The starting design was a nanobody set against a YlxR family protein from Solirubrobacterales, or possibly one domain of it.

Target sequence: MRTCAGCGRRAPRADLHRFARVNGALVPDPAAVLPGRGAWLHESQQCFAAAVSRRGFQRAFRGPVHIPQNIVDSTHTWPRSASTS

Starting nanobody: QVQLVESGGGSAQPGGSLRLSCAVSGSTYGILSVGWFRQAPGKQRELVARIGVFFGATNYADSVKGRFTISRDNGWNTVYLQSNSLKPEDSAVYYCNVERVIIGTDGSYDYWGQGTQVTVSS

This is the structural model for those sequences.
Amino acid sequence: MRTCAGCGRRAPRADLHRFARVNGALVPDPAAVLPGRGAWLHESQQCFAAAVSRRGFQRAFRGPVHIPQNIVDSTHTWPRSASTS
Amino acid sequence: QVQLVESGGGSAQPGGSLRLSCAVSGSTYGILSVGWFRQAPGKQRELVARIGVFFGATNYADSVKGRFTISRDNGWNTVYLQSNSLKPEDSAVYYCNVERVIIGTDGSYDYWGQGTQVTVSS
């Protein structure tokens, strides 16, 4: 059982997606292979947004964490067309 | 690093199906998305399908919507492209792609497989 960093509800680890903190930055870790303390979320945009806006990641890590914009952007339907220069 | 190995390519008749697979190995943390691109002779490489790691959000090229389906196993070790109702226009080299964060930046890096040929007879 883990607490979702977004909604604050407890759920089995299998229902949650893991994030780690590496060099102070949030890193997706869906296979839970990185060492250290994790932040766990339901796979929902609402839970991710809540974790960002309500400092859920900071509470889970018990400290500061930088949330890179490309991770925020990846939580939306996201067109990645063939490369344009 | 991340290593990508495509399989499942080959020949099909129009209206047929092929299931492409991409085995993902190495360092799997930091992955934002996995997808399939294709390139036909004389054309630019184009997105076919992509799935985001967090929410399973998908994005498909208009030319394959309703015919192709991207999926993955629970561990993200293998990503699939089920390619149905194949047309001669689908003939191309298909490449697996992984987008992975560059830790400490807002940037990402693309990893590519060697490609697998799909040929749909005319």

Residues are numbered sequentially along each chain, not by an antibody scheme. All structures and binding outcomes here are computational estimates, and none has been measured.

All three CDR loops met the target. In CDR1, G30 made a backbone hydrogen bond with target P28, and L32 lay against target N70, I71 and S74. In CDR2, F54 rested on target H17 and F19, F55 covered a patch including target S44, F48 and T75, and R50 and N59 leaned on target W78. CDR3 placed I103 on target V22 and V27 and made polar contacts with target Q69, N70 and R80.

## Trial 1: position 55

F55→L in CDR2 was predicted to strengthen binding. The phenylalanine had spread over target E43, S44, Q45, F48 and T75, whereas leucine kept only S44 and T75. Nearby, binder F54 gained target E43, and binder S33 gained target W78. A smaller hydrophobic side chain may have let the loops settle more comfortably. This variant became the running best.

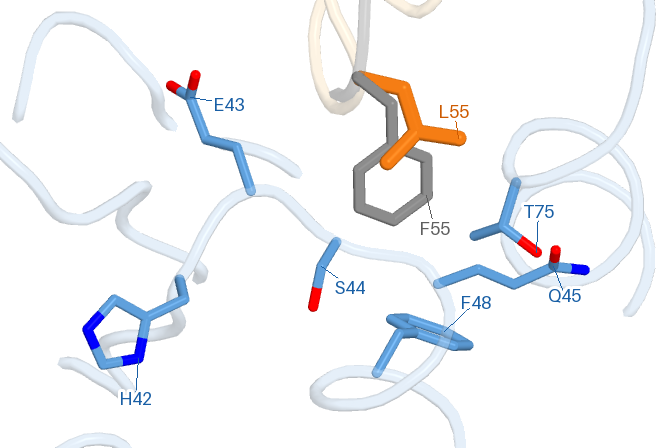
F55→L beside target E43, S44, Q45, F48 and T75, with the old side chain gray, the new one orange and target residues blue. Here and below, any dashes link polar atoms that lie close in one sampled model; the text counts only contacts that most of the models share.

## Trial 2: position 105

T105→A in CDR3 left predicted binding about the same. Threonine had only grazed target P68, and alanine brushed P68 and N70. Binder D106 lost its backbone hydrogen bond to target N70 at no evident cost. The mutation was not kept.

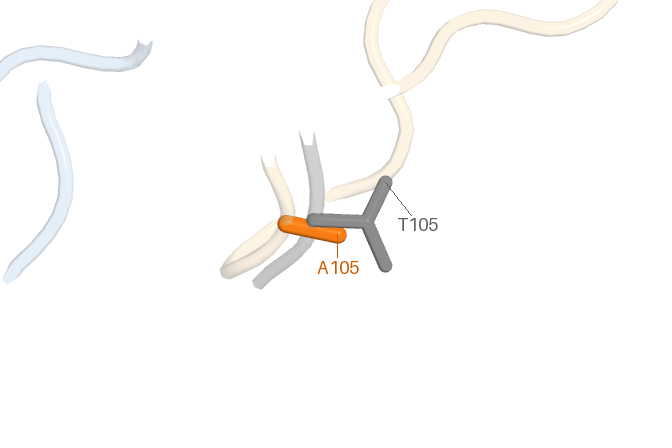
T105→A, with no target residue close enough to be drawn.

## Trial 3: position 55

With L55→Y, binding was predicted to weaken. Tyrosine added target E43 and Q45 to leucine's contacts, but binder F54 lost E43. As with the original phenylalanine, an aromatic ring seemed to fit less well despite touching more of the target. Leucine stayed.

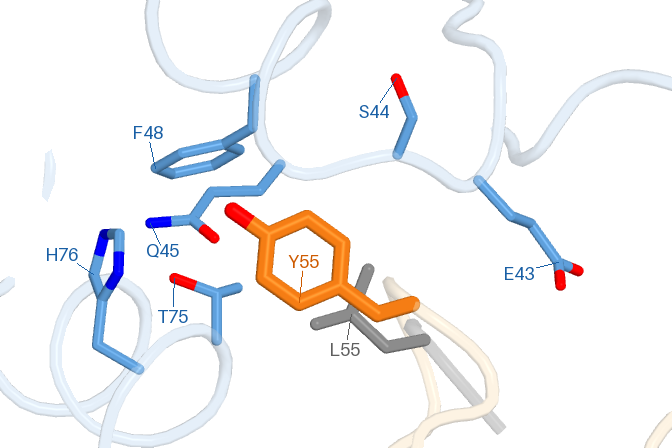
L55→Y among target E43, S44, Q45, F48 and T75.

## Trial 4: position 28

T28→K in CDR1 made no appreciable difference to predicted binding. A glancing contact with target V33 gave way to one with target P30, and the new charge found no partner. The running best was unchanged.

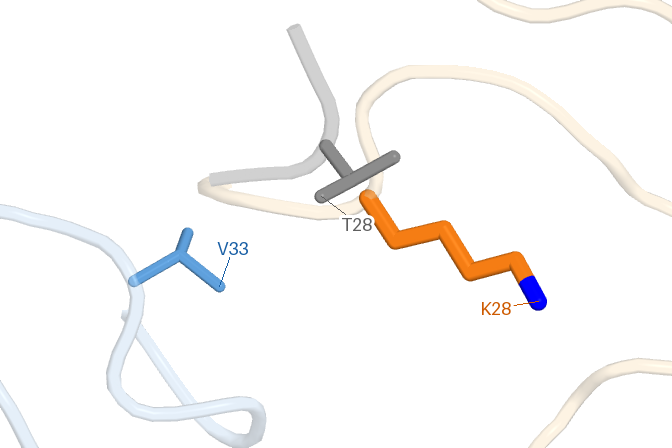
T28→K near target V33.

## Trial 5: position 32

L32→Q in CDR1 was predicted to weaken binding sharply. Leucine had packed against target I71, and the variant could not be placed reliably on the target. Glutamine is similar in size but polar, which suggests that this spot needs a hydrophobic partner. Leucine was retained.

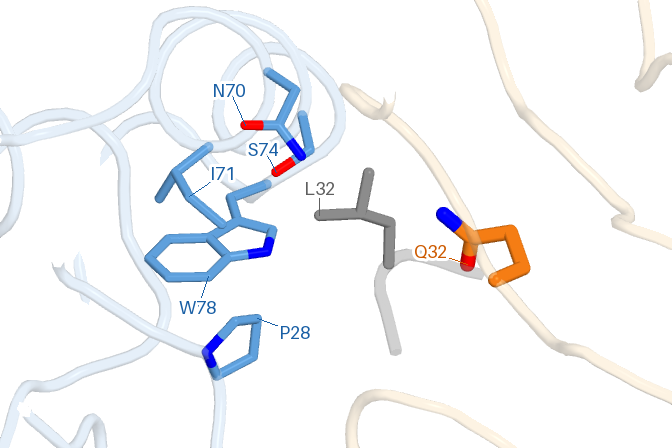
L32→Q with target P28, N70, I71, S74 and W78.

## Trial 6: positions 33, 53 and 106

Together, S33→G, V53→A and D106→F caused a large drop in predicted binding. Binder S33 had touched target W78, V53 had sat on target P30, and D106 had hydrogen-bonded to target Q69 and N70. With all three loops altered and no dependable pose to inspect, the loss could not be assigned to one mutation. None was kept.

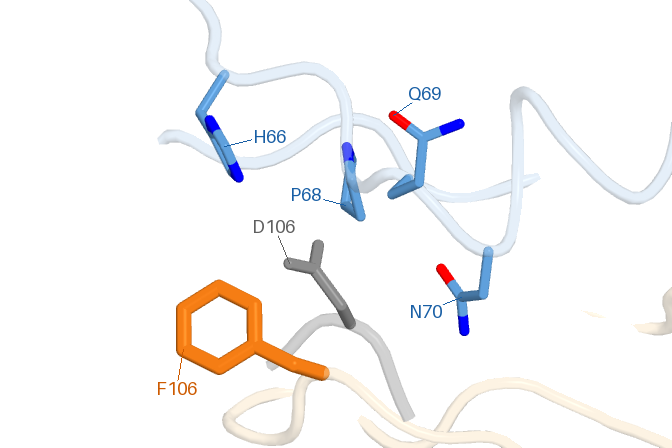
D106→F near target H66, P68, Q69 and N70.

## Trial 7: position 108

Predicted binding held steady with S108→N in CDR3. Asparagine turned serine's faint contact with target N70 into a hydrogen bond. Such a bond may gain little if it merely replaces one with water. The mutation was set aside.

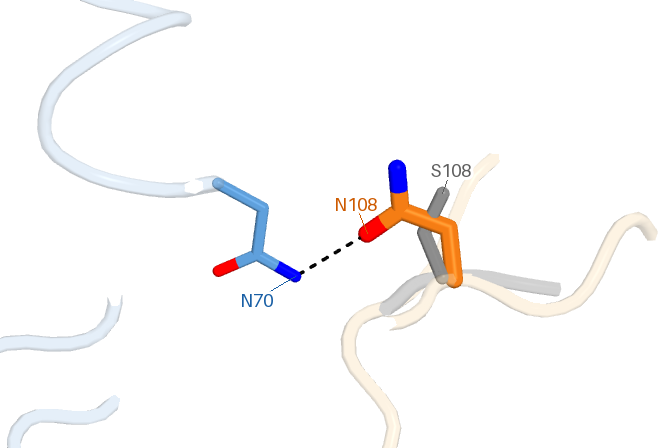
S108→N beside target N70.

## Trial 8: position 103

I103→L in CDR3 was predicted to be roughly neutral. Both isomers packed on target V22 and V27, so this hydrophobic strand surface appeared to accept either shape. Isoleucine remained in the running best.

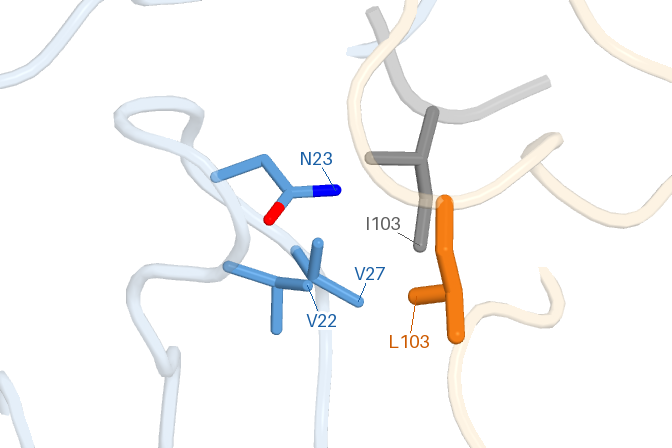
I103→L against target V22, N23 and V27.

## Trial 9: position 54

For F54→H in CDR2, the prediction was much weaker binding. In the running best, phenylalanine contacted target H17, F19, E43, S44, F48 and T75, while the variant's placement was uncertain. Histidine's smaller, more polar ring was probably a poor substitute in this aromatic-rich pocket, and F54 stayed.

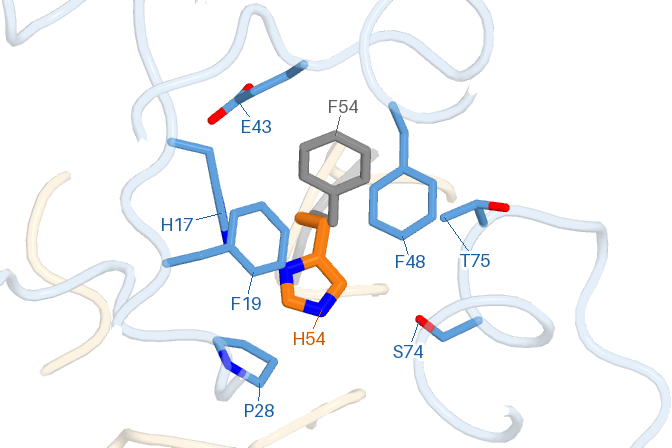
F54→H laid onto the earlier design's pose, with target H17, F19, F48 and T75.

## Trial 10: position 103

I103→W was predicted to weaken binding greatly, and it was discarded. No reliable binding arrangement emerged to replace isoleucine's fit on target V22 and V27. Tryptophan is also hydrophobic, so its bulk was the likelier problem.

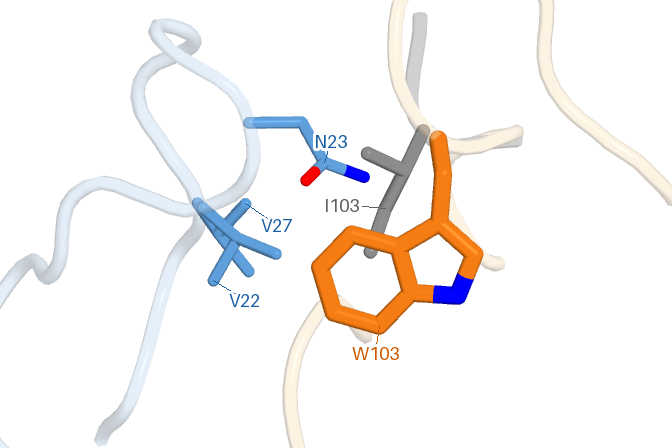
I103→W near target V22, N23 and V27.

## Trial 11: positions 28, 30 and 108

Combining T28→H, G30→K and S108→N lowered predicted binding steeply. The complex could not be modelled with confidence, and all three were dropped. S108→N alone had been neutral, as had a different substitution at 28. That casts suspicion on replacing binder G30, whose backbone bonded to target P28 and may need glycine's flexibility, but G30→K was never tested alone.

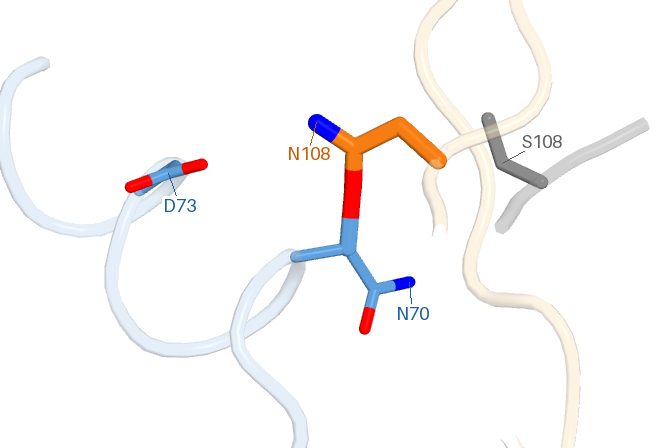
S108→N with target N70 and D73.

## Trial 12: position 55

L55→S was predicted to bind far more weakly. Leucine had rested on target S44 and T75, and the serine variant found no convincing pose. Although going from phenylalanine to leucine had helped, a small polar residue probably left too little to pack with. Leucine was kept.

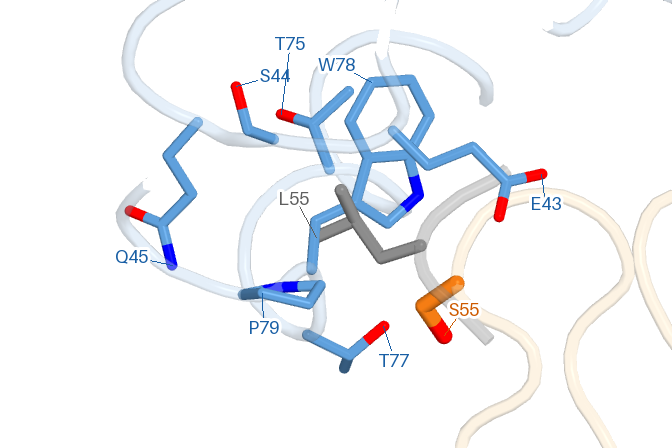
L55→S near target E43, S44, Q45, T75 and W78.

## Trial 13: position 55

A large predicted loss of binding followed L55→D, again without a trustworthy pose. Aspartate branches much as leucine does, but it would replace a hydrophobic contact with a negative charge near target E43. The running best stood.

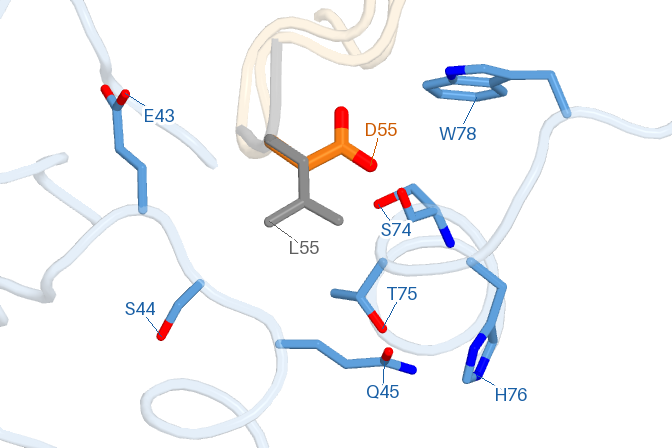
L55→D laid onto the earlier design's pose, near target E43, S44, Q45 and T75.

## Trial 14: position 54

F54→D was predicted to weaken binding severely and was not adopted. Its position on the target was unresolved. Aspartate offers no ring to pack against target F19 and F48, and its charge is costly to bury. As with histidine, the result pointed to a need for a large nonpolar group.

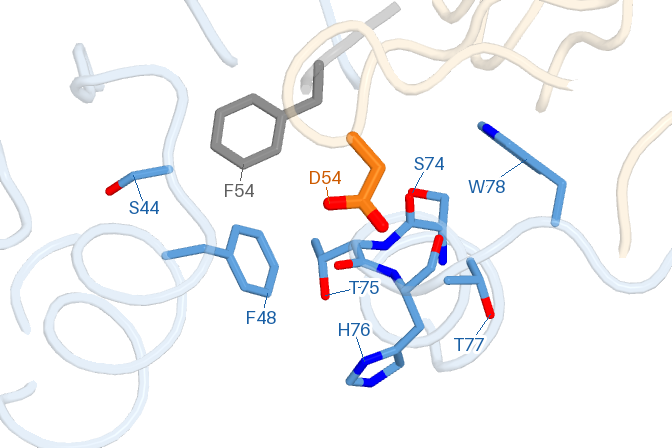
F54→D laid onto the earlier design's pose, near target S44, F48, S74 and T75.

## Trial 15: position 103

I103→Y was predicted to weaken binding, though less than tryptophan had. Tyrosine still packed on target V22 and V27, so lost contacts did not explain the result. The series suggested a size preference, with leucine tolerated and larger rings progressively less so. I103 stayed.

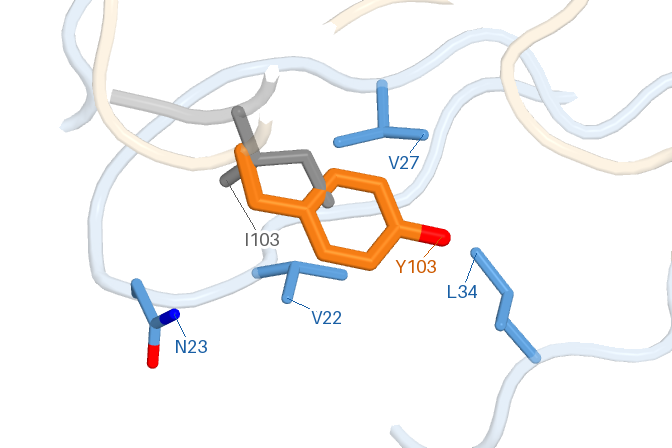
I103→Y with target V22, N23, V27 and L34.

## Trial 16: position 52

G52→N in CDR2 was predicted to strengthen binding. Glycine had skimmed target W78, and asparagine only skimmed target S74. Elsewhere, binder F54 traded target E43 for I71, binder L55 left target S44, and the nanobody's framework R72 formed a salt bridge with target E43. The benefit may therefore have come from reseating the loop. This became the running best.

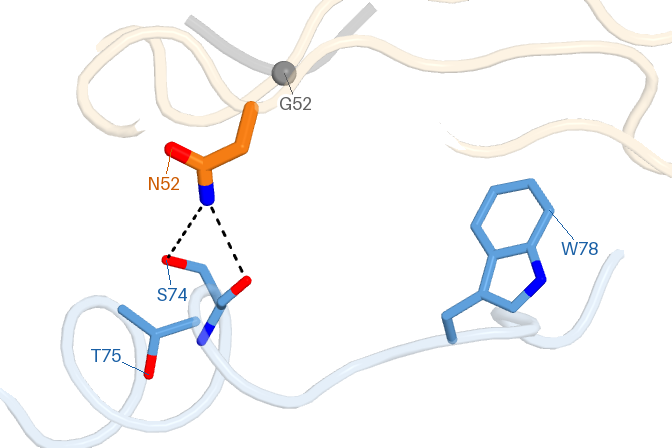
G52→N near target S74, T75 and W78.

## Trial 17: position 101

Stronger binding was predicted for V101→M in CDR3. Valine had packed only on target I71, while methionine also reached V27, P68 and N70. Its long, flexible side chain plausibly filled space between the target's strand and helix. Binder Y29 also shifted from target V33 toward V27 and D29. The mutation was carried forward.

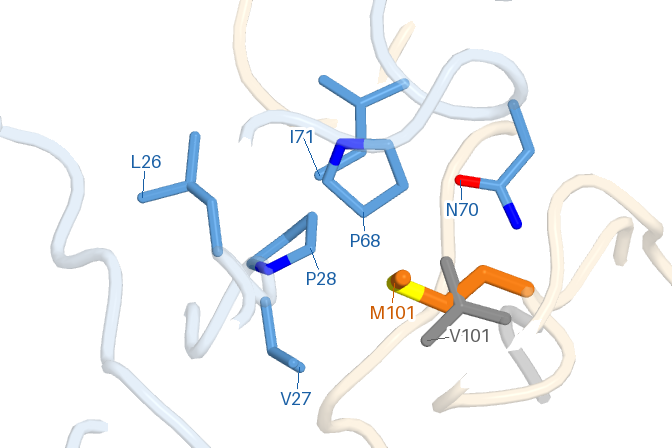
V101→M among target V27, P28, P68, N70 and I71.

## Trial 18: positions 33, 99 and 108

S33→I, E99→I and S108→T were together predicted to strengthen binding. Binder S33 no longer had a stable contact by this stage, and isoleucine packed on target W78. I99 gave up glutamate's salt bridge to target R80, while position 108 exchanged a faint contact with R80 for one with target N70. The hydrophobic contact with W78 is an appealing explanation, but no mutation was isolated. All three were kept.

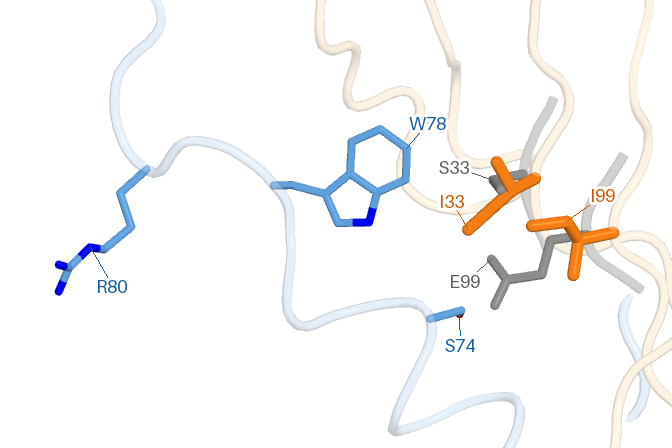
S33→I and E99→I with target S74, W78 and R80.

## The resulting design

The best design overall carried S33→I, G52→N, F55→L, E99→I, V101→M and S108→T. It was predicted to bind much more strongly than the start, with a confidently modelled interface.

Final nanobody: QVQLVESGGGSAQPGGSLRLSCAVSGSTYGILIVGWFRQAPGKQRELVARINVFLGATNYADSVKGRFTISRDNGWNTVYLQSNSLKPEDSAVYYCNVIRMIIGTDGTYDYWGQGTQVTVSS

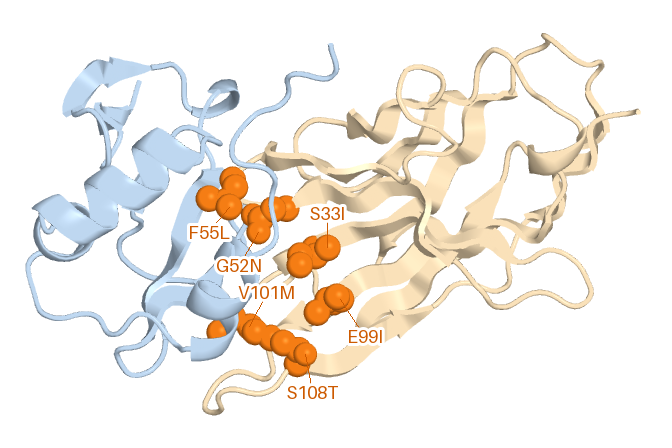
The whole final complex, with the target pale blue, the binder pale orange and side chains that differ from the start as orange spheres.

## What this target wants

The predictions favor a hydrophobic core with carefully sized side chains. Binder position 54 did best with phenylalanine against target H17, F19 and F48, and position 55 with leucine beside target T75. Leucine at 32 and methionine at 101 covered target I71, while isoleucine or leucine at 103 suited target V22 and V27.

Around that core, the final model placed binder I33, R50, N52 and N59 on target W78. Hydrogen bonds joined binder G30 to target P28, N52 to target S74, and CDR3 to target Q69 and N70, and binder R72 paired with target E43. Most of these contacts were not tested individually, and the salt bridges to target R80 appeared dispensable.

The predictions argue against polar replacements at binder positions 32, 54 and 55, aromatic rings at 55 and 103, and, more tentatively, losing G30. Single mutations at the lightly engaged positions 28, 105 and 108 offered no predicted gain.